# Antibody mutations against a Paenibacillus LytTR-type domain

The target is an HTH LytTR-type domain-containing protein from Paenibacillus.

Target sequence: MILLNCTDVEGNRVDIQVNRVYYFYSKKNHKYKLFVHSDYGEELEFALMGSIESAEGFFAQFGFVRLDTDNITNLSKIKEVVTSVFGKIEARFDDGTYVTVSRARHKKYLKQ

Starting antibody Fv, each chain numbered sequentially: VH: EVQLVESGGGLVQPGGSLRLSCAASGFTLSGYWVHWVRQAPGKGLEWVASINSSIGKRSYADSVKGRFTISADTSKNTAYLQMNSLRAEDTAVYYCARPDYDSDGGVGRPRDVAYWGQGTLVTVSS VL: DIQMTQSPSSLSASVGDRVTITCRASQSIGIYLAWYQQKPGKAPKLLIYSASSLQSGVPSRFSGSRSGTDFTLTISSLQPEDFATYYCQQRRRYYILTFGQGTKVEIK

Modelled complex:
Amino acid sequence: MILLNCTDVEGNRVDIQVNRVYYFYSKKNHKYKLFVHSDYGEELEFALMGSIESAEGFFAQFGFVRLDTDNITNLSKIKEVVTSVFGKIEARFDDGTYVTVSRARHKKYLKQ
Amino acid sequence: EVQLVESGGGLVQPGGSLRLSCAASGFTLSGYWVHWVRQAPGKGLEWVASINSSIGKRSYADSVKGRFTISADTSKNTAYLQMNSLRAEDTAVYYCARPDYDSDGGVGRPRDVAYWGQGTLVTVSS
Amino acid sequence: DIQMTQSPSSLSASVGDRVTITCRASQSIGIYLAWYQQKPGKAPKLLIYSASSLQSGVPSRFSGSRSGTDFTLTISSLQPEDFATYYCQQRRRYYILTFGQGTKVEIK
């Protein structure tokens, strides 16, 4: 069991088991921050790791895959993969959130 | 342009049935949370039901469980509220609504409800 | 089972007044609270999202704040177009919504 040390928007500590995480993501306006989305619901910040690249390498052992530039996704949590009205590929989760998926990574990791 | 247009309201007797429609344009309805919110005359807003059809998830307020069914037809980009066993207290304007979405970081996360239809009136009376 | 208690249920105010409306959640909802304005015969209009963020196109005289489970909508200088009913609404989960009972702001 691996716990992620996270903080909420108010700076309170929230520890999340890695198997509860749906995806990690980075934001343009928050350089060096790694955000975490899980069944906890709130947006959390992972305190110990700040880049998509370092997170991709570390979390691969837990079934996470980089599906687009700015996300690292737990494949076991994906509910459905869809193409949107505008031709974008999205991996959707059981809470109605989604991550974008590049065409190359869709072909590599998600096509059957 | 995101738009929601409700229809199907009218006068119905207690114990009767009515189906409301919410026609969506400017987005693919199946991938988004869509809510029904009602407002009795002179009263506040009351959440009724929600659907996200791409994940097969539906939820209902306790006041309508077992009587109302929310659904969607993705080929018509339309959500529905089937209302059965109607009561006088179901008299209300029914709004269809959808949240805004935060798309930063290559993710889509719902925020607060920002898009509302014009509403459709349901009157349950003898 | 999150309940939203909104106060006052109504208030009378004059143009130029500072108006404060409060909403209390029965348990922690983080920042997941919105404020809506509704005028008679119209759909609600989103004013404040995520407790304190101003919706696009909403005048800067509107602001929202949070202290624990207590949330406040403030209108810094009431204008004639601000006479309306205001609702808070929580969305801790995206598939269950809860509204406060509303606050009617009337001209004095």
């Amino acid at each position: 069991m691996i716990l992620l040390n996270c903080t909420d928007v108010e700076g309170n500590r929230v520890d999340i088991q890695v198997n509860r995480v749906y995806y990690f993501y980075s934001k343009k306006n928050h350089k060096y921050k790694l955000f975490v989305h899980s069944d906890y619901g709130e947006e959390l910040e992972f305190a110990l790791m700040g880049s998509i690249e370092s997170a991709e390498g570390f979390f691969a052992q837990f079934g996470f895959v980089r599906l687009d530039t700015d996300n690292i996704t737990n494949l076991s949590k994906i509910k459905e993969v869809v193409t949107s009205v505008f031709g974008k590929i999205e991996a959707r989760f059981d809470d109605g959130t989604y991550v974008t998926v590049s065409r190359a990574r869709h072909k590599k990791y998600l096509k059957q | 342009e995101v738009q929601l247009v409700e229809s199907g309201g009218g006068l119905v007797q207690p114990g009767g049935s009515l189906r409301l429609s919410c026609a969506a344009s400017g987005f693919t309805l199946s991938g988004y949370w869509v809510h029904w919110v009602r407002q009795a005359p002179g009263k506040g807003l009351e959440w009724v039901a929600s659907i996200n059809s791409s994940i097969g998830k539906r939820s209902y307020a306790d006041s309508v469980k077992g009587r109302f069914t929310i659904s969607a037809d993705t080929s018509k980009n339309t959500a529905y509220l089937q209302m059965n066993s109607l009561r006088a207290e179901d008299t209300a304007v029914y709004y269809c609504a959808r949240p805004d979405y935060d798309s930063d970081g290559g993710v889509g996360r719902p925020r607060d409800v920002a898009y509302w239809g014009q509403g459709t009136l349901v009157t349950v009376s003898s | 089972d999150i309940q939203m208690t909104q106060s006052p249920s109504s208030l009378s105010a004059s143009v130029g007044d500072r108006v404060t409306i409060t909403c209390r959640a029965s348990q922690s909802i983080g920042i997941y609270l919105a404020w809506y304005q509704q005028k008679p015969g119209k759909a609600p209009k989103l004013l404040i999202y995520s407790a304190s963020s101003l919706q696009s196109g909403v005048p800067s005289r509107f602001s929202g704040s949070r202290s624990g489970t207590d949330f406040t909508l403030t209108i810094s200088s009431l204008q004639p177009e601000d006479f309306a009913t205001y609702y808070c609404q929580q969305r801790r989960r995206y598939y269950i919504l809860t509204f406060g009972q509303g606050t009617k702001v009337e001209i004095k």

Every structure and effect on binding here is computed from a model of the interface, not measured.

## The CDR3 loops and heavy CDR1

Do heavy G105→P, light R93→L and light Y94→H leave predicted affinity intact? Heavy G105 grazes target Y25, S26 and D70, light R93 hydrogen-bonds to the target Y40 backbone, and light Y94 rests on target T97.

Prediction: affinity actually increases, and this candidate becomes the baseline. Heavy P105 meets target K28 and D70, light H94 hydrogen-bonds to the target D95 backbone, and light L93 only brushes target G41. Heavy D104 gains a salt bridge to target K27. Proline may steady the loop, but no mutation can be credited alone.

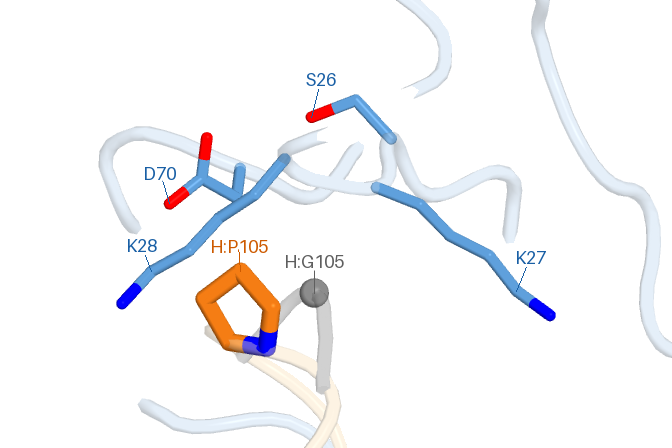
Heavy G105→P, old side chain gray and new orange, with target S26, K27, K28 and D70 in blue. Throughout, dashed lines are the polar contacts of just the one model drawn; the discussion ignores those that don't recur across predictions.

What does heavy W33→F in CDR-H1 do to predicted binding strength? The tryptophan lies against target D95 and G96 and hydrogen-bonds to the D95 backbone.

Prediction: strength is about the same, and the baseline keeps W33. Phenylalanine cannot make the hydrogen bond but covers both residues, suggesting that the ring matters more.

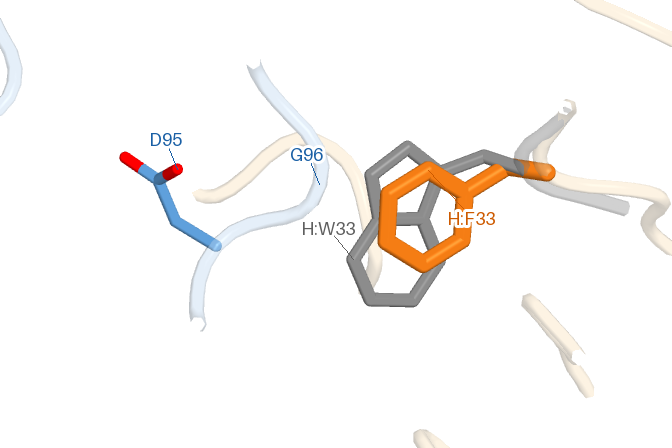
Heavy W33→F beside target D95 and G96.

## Around target E42 and E43

Do light G30→D, I31→K and Y95→L give better predicted affinity than the baseline? In that order, the old residues make a backbone hydrogen bond to target E42, touch target V9 and touch target D95.

Prediction: no, far poorer affinity. The model cannot place the antibody reliably. Aspartate near an acidic patch and lysine replacing a hydrophobic contact are both plausible causes.

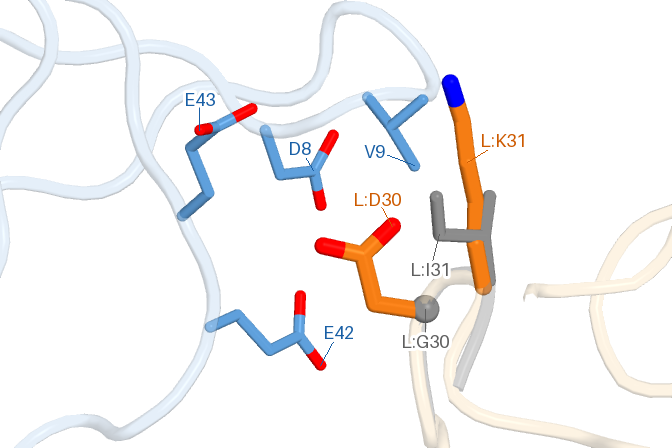
Light G30→D and I31→K, laid onto the baseline pose, near target D8, V9, E42 and E43.

After heavy D104→N, light Y32→G and light R92→I, does predicted binding go down? Heavy D104 pairs with target K27 but sits near the like-charged E43. Light Y32 and R92 both hold target E42 and hydrogen-bond to nearby backbone.

Prediction: yes, it goes down. Heavy N104 still touches target K27, without the salt bridge, and both light positions lose steady contact. These losses probably outweigh any relief of repulsion.

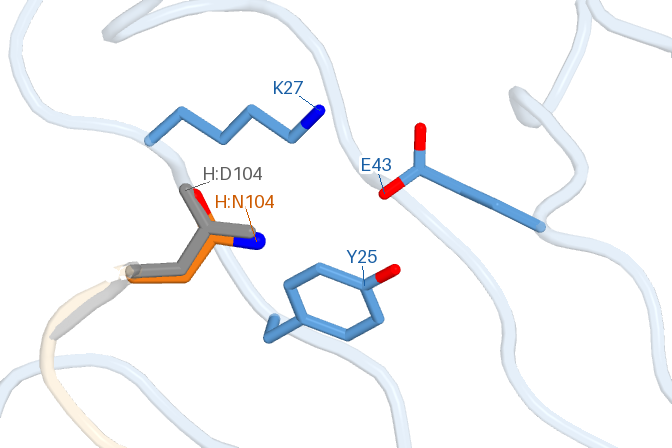
Heavy D104→N near target Y25, K27 and E43.

Does predicted affinity stay intact with heavy G106→A, light Y32→N and light Y95→W? The backbone of heavy G106 hydrogen-bonds to target N71 and T100, while the light tyrosines contact target E42, E43 and D95.

Prediction: no, affinity drops sharply, and the binding geometry becomes uncertain. Even a methyl group may crowd the close backbone pairing, though either light mutation could be responsible.

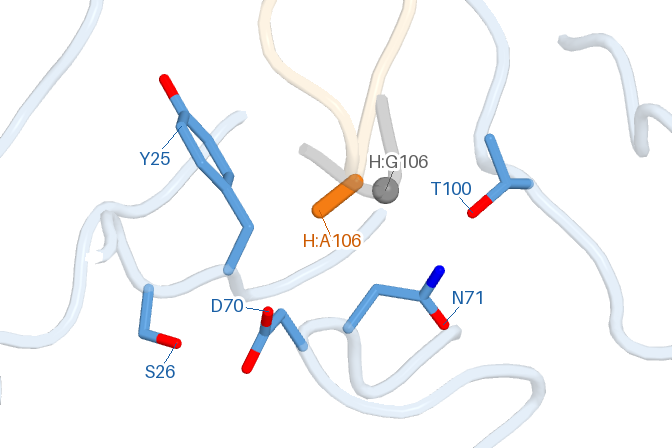
Heavy G106→A among target D70, N71 and T100.

How does heavy R109→E affect predicted binding strength? This CDR-H3 arginine lies along target Y25 and T97 and forms a salt bridge with E43.

Prediction: strength decreases greatly, with no dependable complex. Reversing the charge probably turns attraction to target E43 into repulsion.

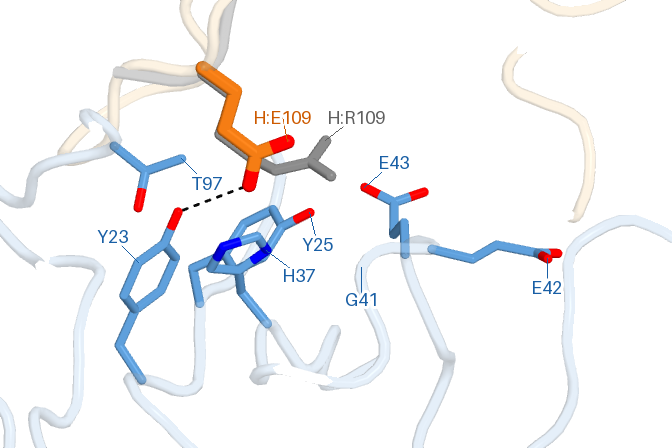
Heavy R109→E with target Y23, Y25, H37, E43 and T97.

## Heavy CDR2 and the CDR3 loops

Does heavy N52→F offer better predicted affinity than the baseline? This CDR-H2 asparagine only just reaches target R92 and G96.

Prediction: yes, better affinity, and F52 joins the baseline. The ring settles against both residues, while heavy S54 and I55 gain contact with target E80. A flat aromatic face likely suits the arginine side chain and the exposed backbone at glycine.

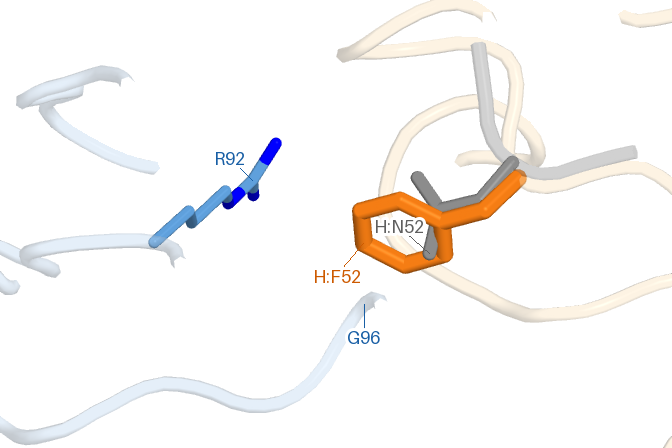
Heavy N52→F beside target R92 and G96.

Does predicted binding fall after heavy P105→G, light R91→Q and light L93→R? Heavy P105 rests on target D70, light L93 skims target G41, and light R91 has no stable target contact.

Prediction: yes, it falls steeply. None of the new residues engages firmly, and heavy S54 and I55 lose target E80. Undoing two earlier mutations may loosen the fit, but light Q91 could also disturb its own loop.

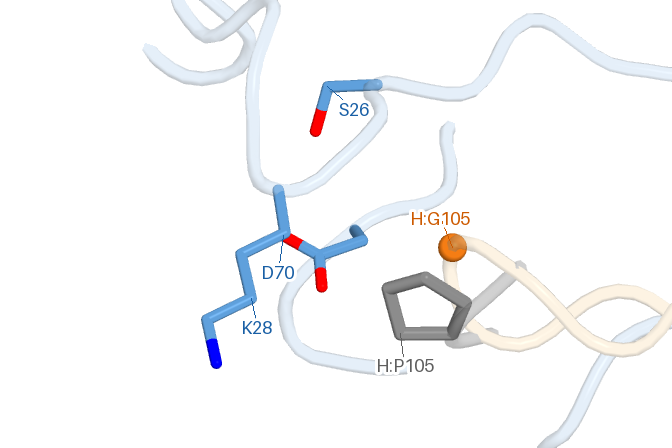
Heavy P105→G near target S26, K28 and D70.

Is predicted affinity preserved by heavy F52→L, heavy G108→E and light Y95→R? Heavy F52 covers target R92 and G96, heavy G108 pairs backbone to backbone with target Y98, and light Y95 now only grazes target D95.

Prediction: no, affinity drops heavily, and no trustworthy arrangement emerges. Losing the ring at heavy 52 or crowding the backbone pairing at heavy 108 could each contribute.

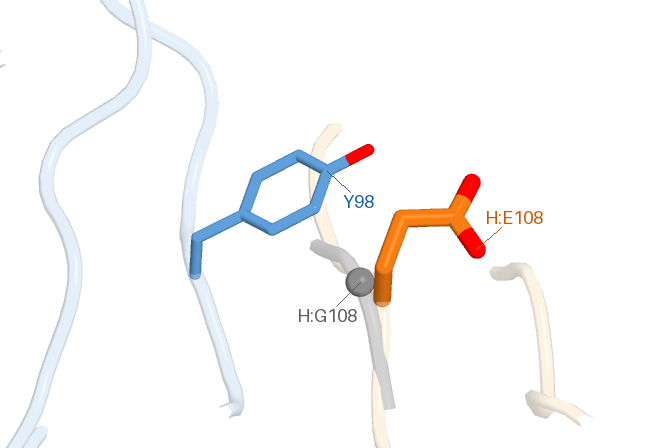
Heavy G108→E beside target Y98.

What is the impact of heavy K57→G, heavy P105→R and light S28→T on predicted strength? Heavy P105 contacts target D70, whereas heavy K57 and light S28 merely brush target D94 and E42, respectively.

Prediction: strength decreases markedly, leaving the docking uncertain. Arginine gives up proline's rigidity and brings positive charge near target K27 and K28, a possible but unisolated cause.

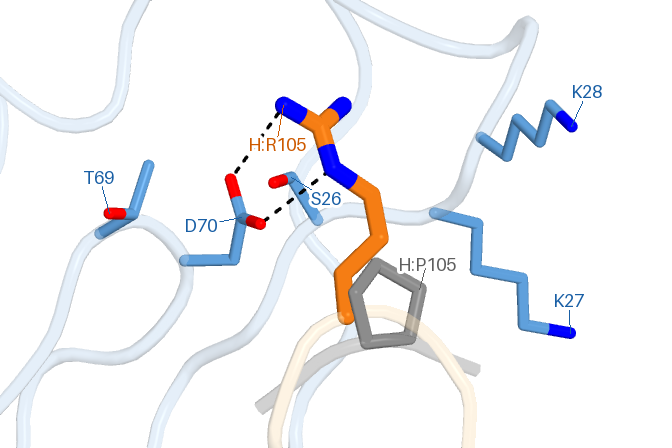
Heavy P105→R near target K27, K28 and D70.

Does heavy F52→I improve on the baseline's predicted affinity? The phenylalanine sits against target R92 and G96.

Prediction: no, poorer affinity. Isoleucine hardly reaches either residue, and the neighbouring contacts with target E80 disappear. With asparagine also trailing phenylalanine, the site seems to favor a broad ring over hydrophobicity alone.

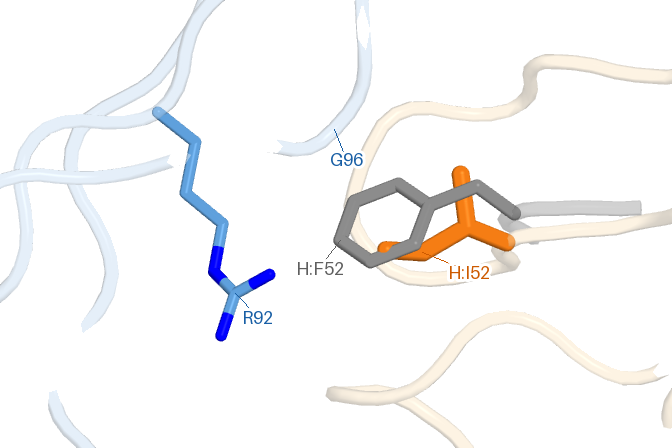
Heavy F52→I beside target R92 and G96.

## Light CDR1 and the heavy loops

After light G30→R, does predicted binding weaken? The glycine makes only faint contact with target E42.

Prediction: yes, it weakens greatly. The arginine forms salt bridges with target D8 and E42, but light R92 loses its close fit against E42 and its hydrogen bond to the target Y40 backbone. The two arginines may compete, although the contacts do not explain so large a loss.

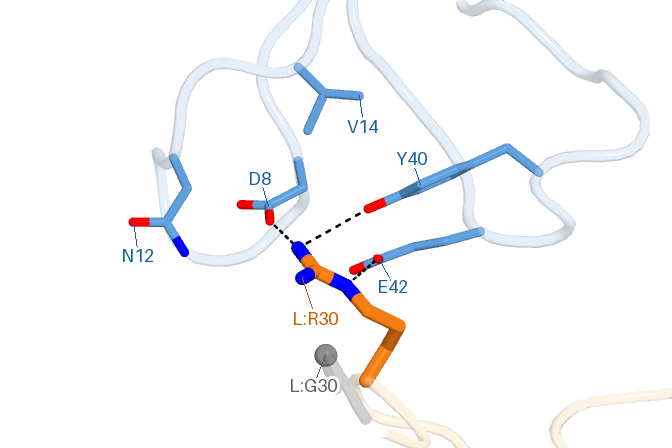
Light G30→R with target D8, Y40 and E42.

Do heavy S54→K, I55→W and G106→L leave predicted affinity intact? Heavy S54 hydrogen-bonds to target E80 and R92, heavy I55 touches target E80 and D94, and heavy G106 bonds to target N71 and T100.

Prediction: no, affinity drops severely, and the model finds no convincing placement. All three mutations add bulk at close contacts, so crowding is a reasonable guess.

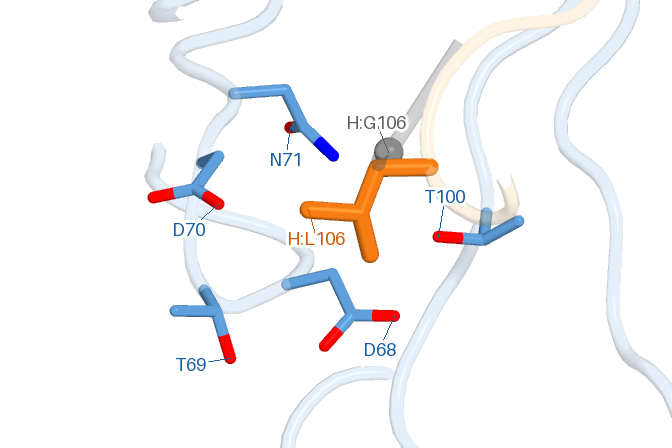
Heavy G106→L among target D70, N71 and T100.

What happens to predicted strength with heavy G106→P, heavy G108→T and light G30→H? The heavy glycines pair with the backbone of target T100 and Y98, and light G30 skims target E42.

Prediction: strength decreases sharply, with the orientation unresolved. Proline has no backbone NH to donate and threonine adds a branched side chain, so either could spoil the pairing.

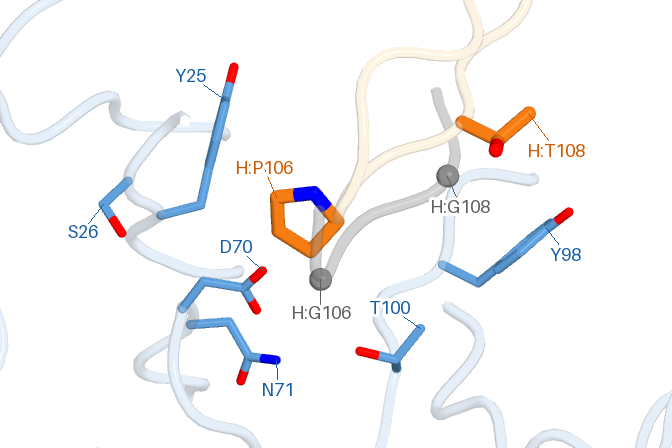
Heavy G106→P and G108→T with target N71, Y98 and T100.

## Around target R92, E42 and E43

Do heavy G31→I, light R92→K and light Y95→E give better predicted affinity than the baseline? Heavy G31 grazes target R92, and light Y95 grazes target D95. Light R92 forms a salt bridge with target E42 and hydrogen-bonds to the Y40 backbone.

Prediction: no, far poorer affinity. Heavy I31 gains contact with target V82 and R92, but heavy F52 and S54 lose that arginine, and neither new light residue holds the target. Isoleucine may displace its neighbours, and lysine may lack the hydrogen-bonding geometry needed at light 92.

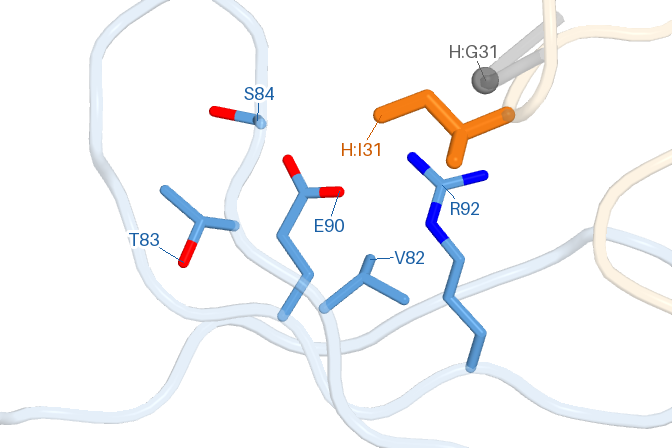
Heavy G31→I near target V82, E90 and R92.

Does predicted binding go down with heavy R109→Y? In this baseline, the arginine lies against target Y23 and Y25, hydrogen-bonds to Y25 and H37, and pairs with E43.

Prediction: yes, it goes far down. Tyrosine manages only slight contact with target T97. Since glutamate also fares badly here, the site probably needs arginine's combination of reach, positive charge and hydrogen-bond donors.

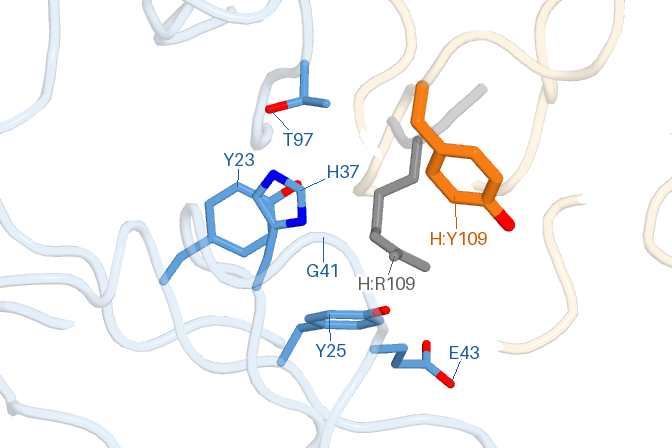
Heavy R109→Y with target Y23, Y25, H37, E43 and T97.

Does light G30→K leave predicted affinity intact? The glycine sits at the edge of contact with target E42.

Prediction: yes, affinity is about unchanged, and the baseline keeps G30. Lysine forms salt bridges with target D8 and E42 and reaches V9, E10 and Y40, while hydrogen bonds to target E80 and E43 are lost elsewhere. Unlike arginine, it spares the contacts of light R92, which may explain the difference.

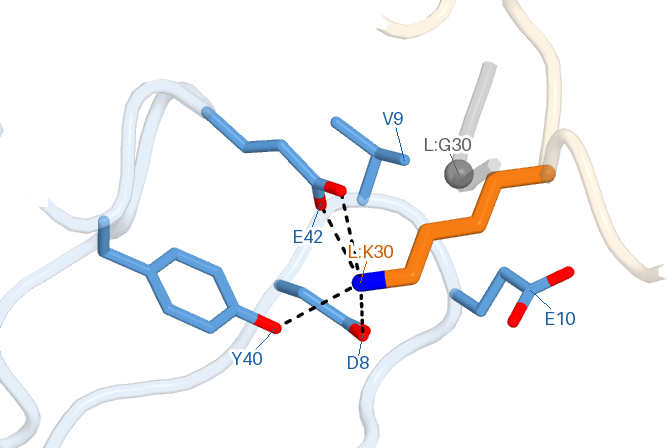
Light G30→K with target D8, V9, E10, Y40 and E42.

## What this target wants

The best design carries heavy N52→F and G105→P with light R93→L and Y94→H. Its modelled interface is confident, and its predicted binding is far better than the starting design's.

Final sequence: VH: EVQLVESGGGLVQPGGSLRLSCAASGFTLSGYWVHWVRQAPGKGLEWVASIFSSIGKRSYADSVKGRFTISADTSKNTAYLQMNSLRAEDTAVYYCARPDYDSDPGVGRPRDVAYWGQGTLVTVSS VL: DIQMTQSPSSLSASVGDRVTITCRASQSIGIYLAWYQQKPGKAPKLLIYSASSLQSGVPSRFSGSRSGTDFTLTISSLQPEDFATYYCQQRRLHYILTFGQGTKVEIK

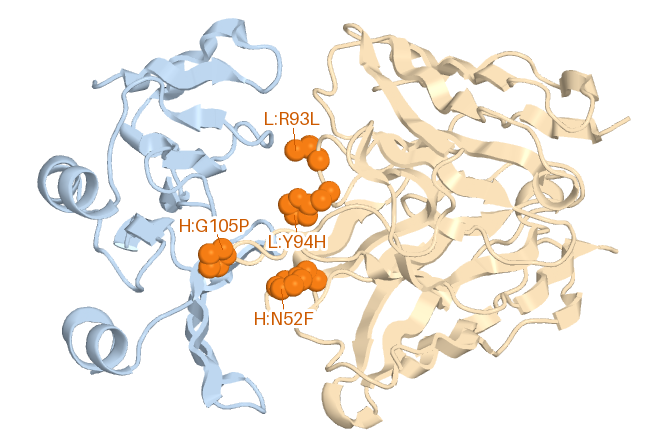
The final complex, target pale blue and binder pale orange, with side chains that differ from the start as orange spheres.

The predictions favor arginine at heavy 109, reaching target Y23, Y25, H37 and E43, and phenylalanine at heavy 52, covering target R92 and G96. Heavy 33 accepts either tryptophan or phenylalanine against target D95 and G96. Single mutations support these preferences.

On the less direct evidence of combined mutations, they favor glycines at heavy 106 and 108 for backbone pairing with target T100 and Y98, and proline at heavy 105. They also favor keeping light Y32 and R92 on target E42, heavy D104 on target K27, and light H94 on target D95.

They disfavor bulk at those paired glycines, glutamate or tyrosine at heavy 109, isoleucine at heavy 52 and arginine at light 30. Extra salt bridges at light 30 bring no predicted gain, so a new contact is best judged together with what its neighbours lose.